Q: How can a nanobody grip a mostly helical surface where hydrophobic side chains lie scattered among arginines and glutamates? That is the problem posed by this site on a SAM-dependent methyltransferase from Streptomyces olivaceus.

Target: MREPGSEWERPEGGRALPAGVGLTALSMAFERCAESRRPDRLFEDRFAVVLTEHVKGTLRMMGTPGGGVAGDTWAFLREFVALRTRFFDDTMLTASLDCPQVVLLGAGMDSRAYRLAWPAGREVYEVDRGDVLRFKDRIAARMGDEPRCGHTQVEAECPR

Starting nanobody: QVQLVESGGGLVQAGGSLRLSCAASRRNSVILAMAWFRQAPGKEREFVAKIDWLLETTTYGDSVKGRFTISRDKGKNTVYLQMDSLKPEDTAVYYCAARVVDFDPAKPGKPTYWGQGTQVTVSS

In silico complex, binder last:
Amino acid sequence: MREPGSEWERPEGGRALPAGVGLTALSMAFERCAESRRPDRLFEDRFAVVLTEHVKGTLRMMGTPGGGVAGDTWAFLREFVALRTRFFDDTMLTASLDCPQVVLLGAGMDSRAYRLAWPAGREVYEVDRGDVLRFKDRIAARMGDEPRCGHTQVEAECPR
Amino acid sequence: QVQLVESGGGLVQAGGSLRLSCAASRRNSVILAMAWFRQAPGKEREFVAKIDWLLETTTYGDSVKGRFTISRDKGKNTVYLQMDSLKPEDTAVYYCAARVVDFDPAKPGKPTYWGQGTQVTVSS
């Protein structure tokens, strides 16, 4: 080991994330992190930034090998995810003007309860596995963030 | 932005103990992990111990495992390195490091911040 940051960035012998956080959820969070790092960003997702930086060393091996076509594909996906995220953010906030309750099923690493400017009196319910919900709580605590709405977490079990 | 200040270094006889502290002050940033590294004269910097604040796990370098213990203060951004059964080979400058997330997109922060170091000298 010669670079000070390389050895200490690896998770020791085990899972870096709860079992309930799948690769698709991580990939979407990484793209929200990338958008959050842009000066002209459409939104900021501090949870995605923290998550991405936390697992960065572990997930470097998932990057695309060198190749011009692969690079263009990643750029397109990144822009699409950013635009889609902003569209759904705006849609949800608009819909919440007439609805006092919002339910996020299988929320994963969704941070909208913490990052959207909810109208007063709104209650957001997050439904997910307990290990995912507790991990999000640890991230929020580390950041010192509180939900910007009424916030209720509902643990869901595996389907029977 | 993060500043790290190490303390607790000094001279100790072989077999003795020392406790190092590293206090972190931060502004608009989140600390995810803190670690200790050391560097003896003429040698490369060596990983000593790490504590990850999200996973709440600790990791040690092979040369110190079983003798050194890293811990943290729950109410502060402070980590400690308890060094027991010290050997002359442990003589080095000990550096605190922090893995940090900065949210400012115009000036992305460094992923790692370093302290100035504290000297530990173990005499035979």

A: It has to cover the nonpolar patches while accommodating the charges. Every structure here, and every verdict on binding, is computed rather than measured. Numbering is sequential along each chain, not by an antibody scheme.

Initially, binder A33, A35, K50, R99 and T112 help surround target W8. CDR2 lies against target H54 and R142, while CDR3 reaches target R37, R46, V49 and V50.

Q: Would R26L + L54I compromise the hold on the target?

A: Unlikely; the hold is predicted to tighten, and this variant becomes the current lead. In CDR2, I54 keeps leucine's contacts with target H54 and I139 and the backbone hydrogen bond to R138, but packs against R142 instead of R138. Binder R72 also gains contact with R142. Isoleucine's shape may fit better, though the CDR1 change could contribute even without a steady contact at position 26.

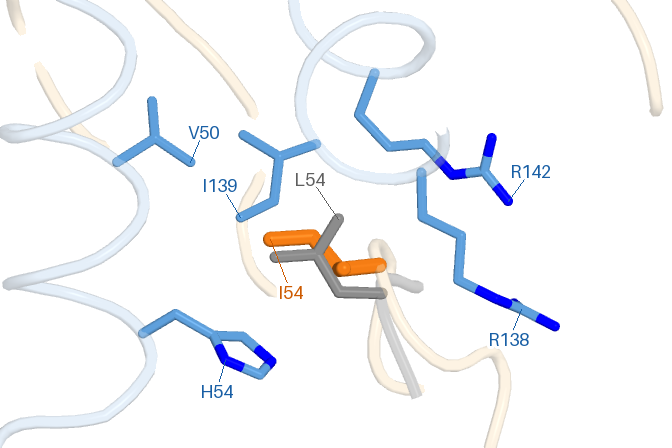
L54I beside target H54, R138, I139 and R142, with the old side chain gray, the new one orange and target residues blue. Only one of the repeated predictions is pictured each time, with dashes for its possible hydrogen bonds; the text counts only contacts that most of the models share.

Q: What does A35Y + D52Y do to affinity?

A: It sharply reduces predicted affinity, and no reliable bound structure emerges. In the lead, A35 of CDR1 touches target W8, while D52 of CDR2 hydrogen-bonds to target H54 and sits near the like-charged E12. Two tyrosines may be too bulky there.

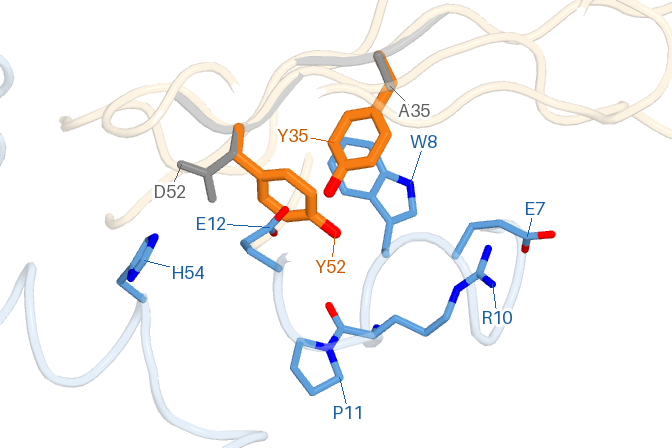
A35Y + D52Y laid onto the earlier pose, near target W8, E12 and H54.

Q: What does D52S + R99Y do to binding?

A: It greatly weakens modelled binding, leaving the binder's placement uncertain. R99 in CDR3 lies against target W8 and forms a salt bridge with E9, which tyrosine cannot do. Serine may also miss D52's hydrogen bond to target H54.

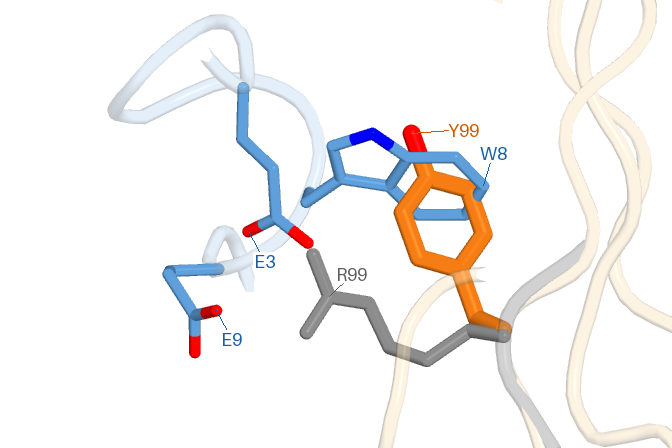
R99Y laid onto the earlier pose, near target W8 and E9.

Q: I need a binder at least as good as the current lead. Does T57V + D104P + G109I clear that bar?

A: No, it is predicted to fall far short, with no convincing complex. T57 in CDR2 only grazes target E12, as D104 in CDR3 does target R37, but G109 makes a backbone hydrogen bond to R37. Adding proline and replacing a flexible glycine may distort CDR3.

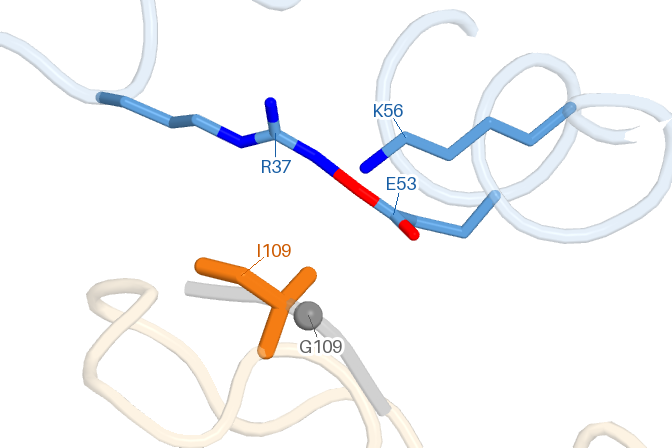
G109I with target R37, E53 and K56.

Q: Summarise the binding consequence of K50R + D52G + G109P.

A: Greatly reduced predicted binding, without a dependable pose. K50 in CDR2 packs against target W8, hydrogen-bonds to the E7 backbone and pairs with E12. Arginine keeps the charge but perhaps not the fit, while the other changes endanger the bonds to target H54 and R37.

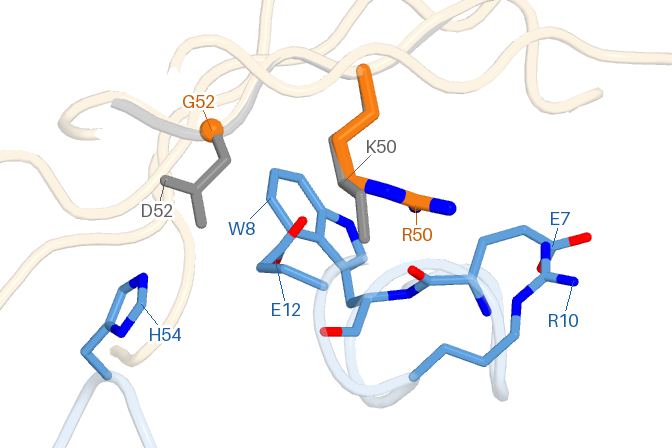
K50R + D52G laid onto the earlier pose, near target E7, W8, E12 and H54.

Q: Evaluate the effect of K50Y + D52Y + I54N on affinity.

A: Computed affinity decreases steeply, and the binding geometry is unresolved. The changes remove the charge that pairs with target E12, replace the aspartate bonded to target H54 and put a polar amide where isoleucine meets target I139. Any of these could matter.

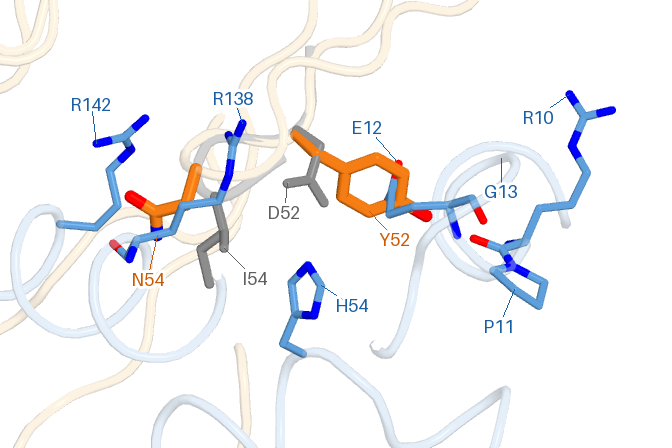
D52Y + I54N laid onto the earlier pose, near target E12, H54, R138 and R142.

Q: Would A35R + D52N compromise the hold?

A: Yes, severely, according to the prediction, which cannot place the binder reliably. Arginine, like tyrosine earlier, may overfill alanine's space beside target W8. Both variants also change binder D52, however, so crowding remains an inference.

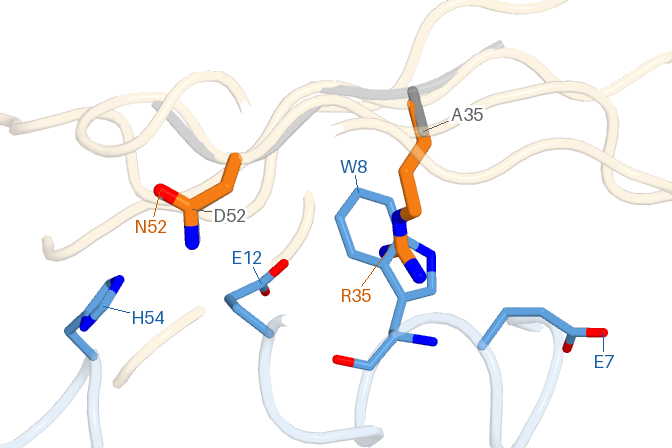
A35R + D52N laid onto the earlier pose, near target W8, E12 and H54.

Q: What does L55E + D102K + D104Y do to affinity?

A: It is expected to reduce it greatly, and no trustworthy pose results. L55 in CDR2 rests on target H54 and F135, where a carboxylate may be costly to bury. CDR3 also loses two acids and gains a lysine near positively charged target R37, to which D102 makes a backbone hydrogen bond.

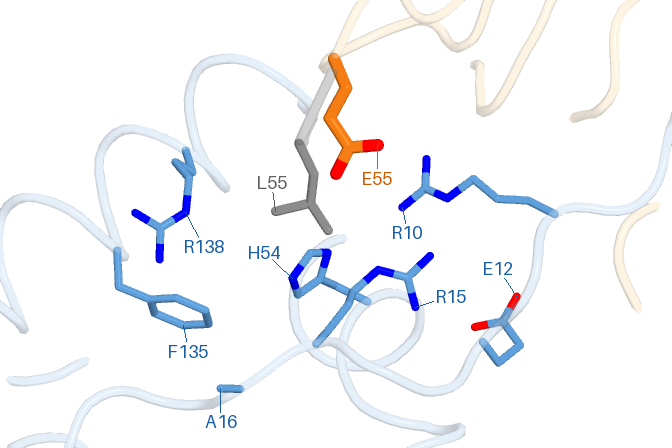
L55E with target E12, A16, H54 and F135.

Q: What does V30I + R99G + F103G do to binding?

A: Predicted binding becomes far weaker, with no settled arrangement. The glycines strip away R99's contacts with target W8 and E9 and the CDR3 ring covering target R46, V49 and V50. That seems more disruptive than enlarging V30 in CDR1, beside target V50 and M143, but the effects are not separated.

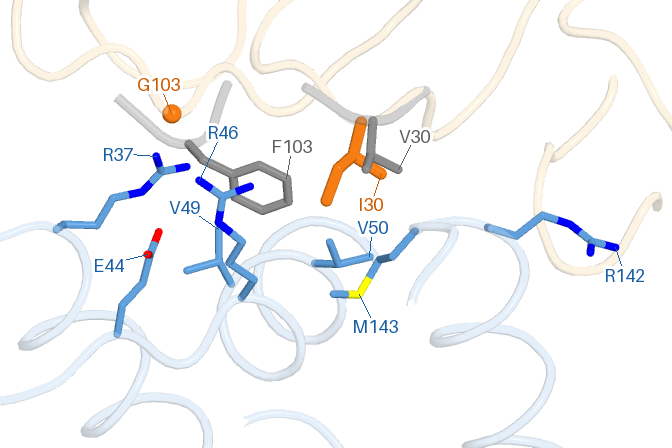
V30I + F103G laid onto the earlier pose, near target R46, V49, V50 and M143.

Q: Does W53L + L55I + K110R at least match the current lead?

A: Yes, it surpasses it in predicted binding and becomes the current lead, carrying R26L + L54I along. In CDR3, R110 trades lysine's hydrogen bond to the target E53 backbone for a salt bridge with E53 and added packing against K56. In CDR2, L53 still touches target R142 but loses the backbone hydrogen bond, and I55 keeps target H54 while leaving F135.

Elsewhere, binder I31 and N77 gain hydrogen bonds to target R142, which loses its salt bridge with binder E56 and its packing with R72. Binder R45 now meets target P4. The gain may come from the new ion pair, the rearrangement or both.

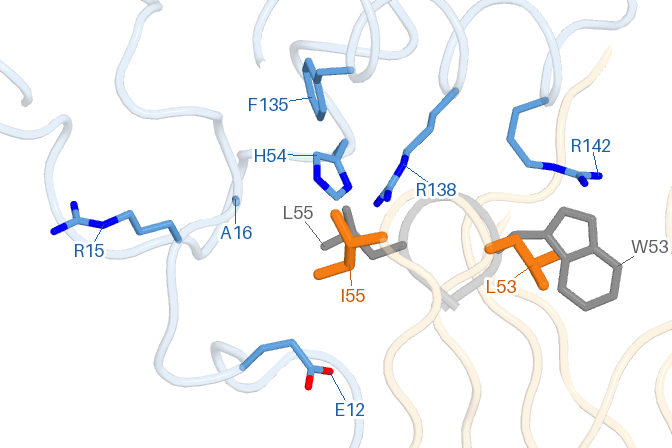
W53L + L55I with target H54, F135 and R142.

Q: Summarise the binding consequence of D52N + I55N + F103G.

A: Much reduced binding in the model, and no credible pose. D52 now only brushes target H54, so its contacts explain little. Likelier causes are losing I55's nonpolar contact with that histidine and F103's coverage of target R46, V49 and V50.

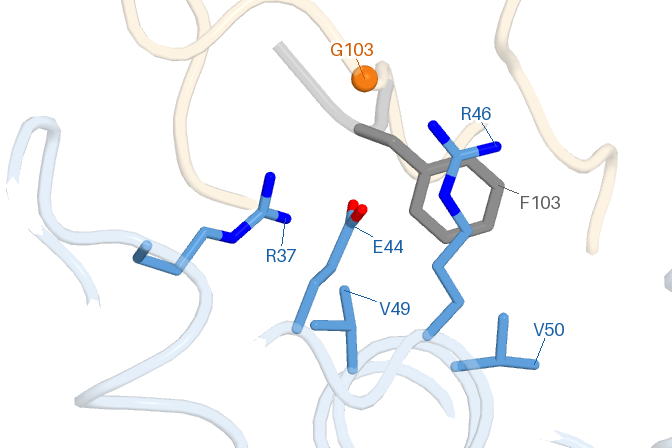
F103G laid onto the earlier pose, near target R46, V49 and V50.

Q: Evaluate the effect of L32I + T57Q on affinity.

A: No discernible effect is predicted, and neither change is kept. In CDR1, I32 lies against target E53 as leucine does, while Q57 remains at the fringe of target E12. Binder V30 loses contact with target V50 at no evident net cost.

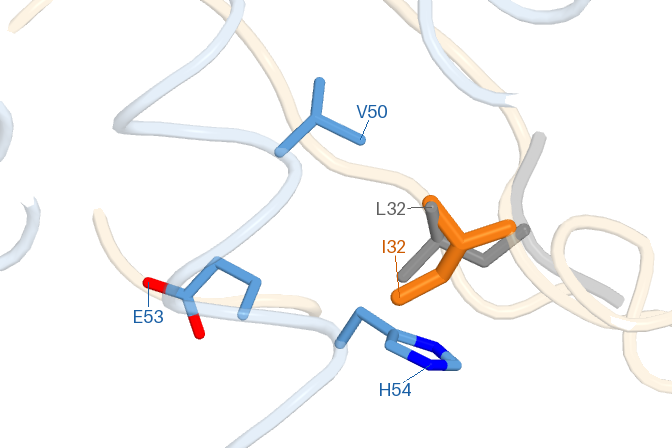
L32I with target V50, E53 and H54.

Q: Would M34W + I54H compromise the hold?

A: Yes, a far weaker hold is predicted, with no well-defined complex. M34 in CDR1 scarcely reaches target W8, and this position usually faces a nanobody's core, so tryptophan may strain the fold. Histidine, like asparagine earlier, may be too polar to replace isoleucine against target H54, I139 and R142.

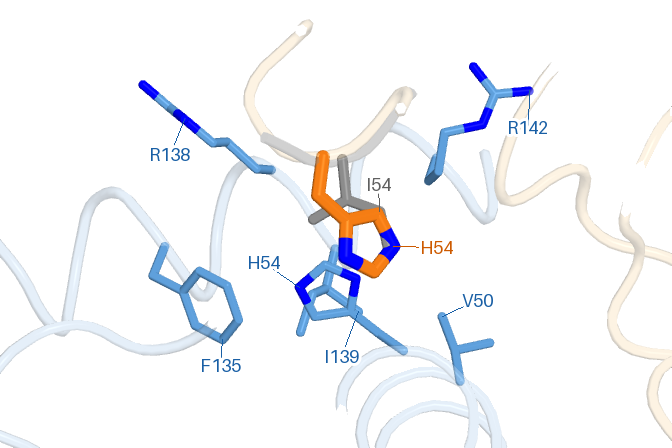
I54H laid onto the earlier pose, near target H54, I139 and R142.

Q: What does D102N + F103L + T112D do to affinity?

A: It reduces predicted affinity. Within CDR3, L103 keeps target R46 but misses V49 and V50, positions 102 and 109 lose their backbone hydrogen bonds to target R37, and P105 leaves target R38. D112 gains a hydrogen bond to target W8 but brings negative charge near E9. Binder R45 also leaves target P4. New contacts from binder K50 to the target W8 backbone and from I54 to target F135 apparently do not compensate.

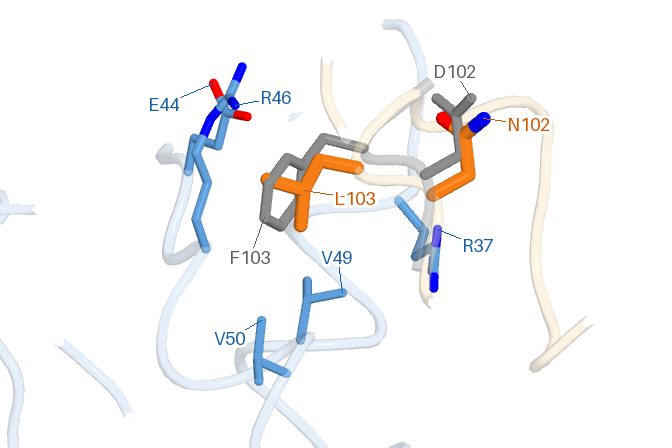
D102N + F103L with target R37, R46, V49 and V50.

Q: What does N28D + K50R + P108K do to binding?

A: It weakens computed binding drastically, and none of the new residues holds a steady contact. Gone are the CDR1 hydrogen bond from N28 to target R46, K50's contacts with target W8 and E12, and the light CDR3 touch of P108 on target R37. Binder I54 also loses target R142, and P105 loses R37 and R38, suggesting broad disruption.

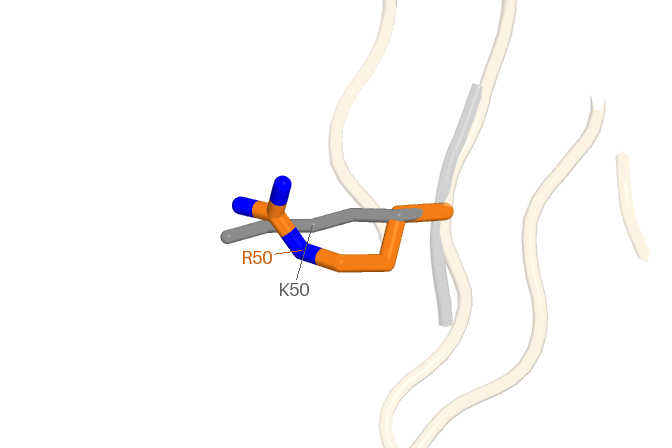
K50R, with the old binder laid onto the new pose.

Q: Which design comes out best overall?

A: The one carrying R26L + W53L + L54I + L55I + K110R. It is predicted to bind far better than the start, with moderate confidence in its interface.

Its sequence: QVQLVESGGGLVQAGGSLRLSCAASLRNSVILAMAWFRQAPGKEREFVAKIDLIIETTTYGDSVKGRFTISRDKGKNTVYLQMDSLKPEDTAVYYCAARVVDFDPAKPGRPTYWGQGTQVTVSS

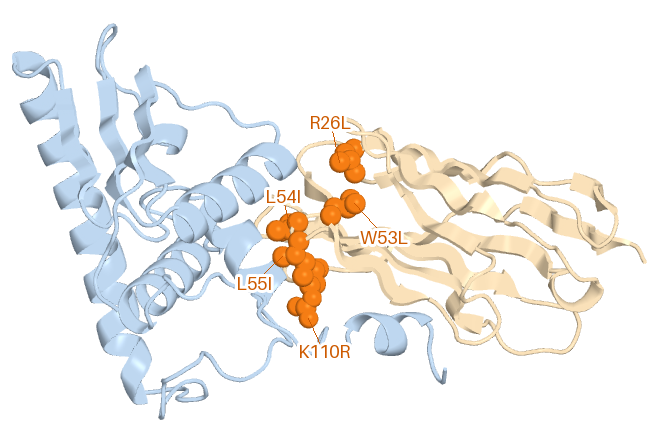
The final complex, with the target pale blue, the binder pale orange and side chains that differ from the start as orange spheres.

Q: What does this target want from a binder?

A: The predictions favor small residues at binder 33 and 35, with K50, R99 and T112, around target W8, and the lysine paired with target E12. They favor branched hydrophobic residues at binder 53 to 55 against target H54, I139 and R142, an aromatic ring at 103 across target R46, V49 and V50, and arginine at 110 facing target E53. Binder D102 and G109 maintain backbone hydrogen bonds to target R37.

They disfavor bulk at binder 35, polar residues at 54 and 55, shrinking F103, new prolines in CDR3, and replacing K50, D52 or R99. Every variant combines changes, so each of these preferences is an inference.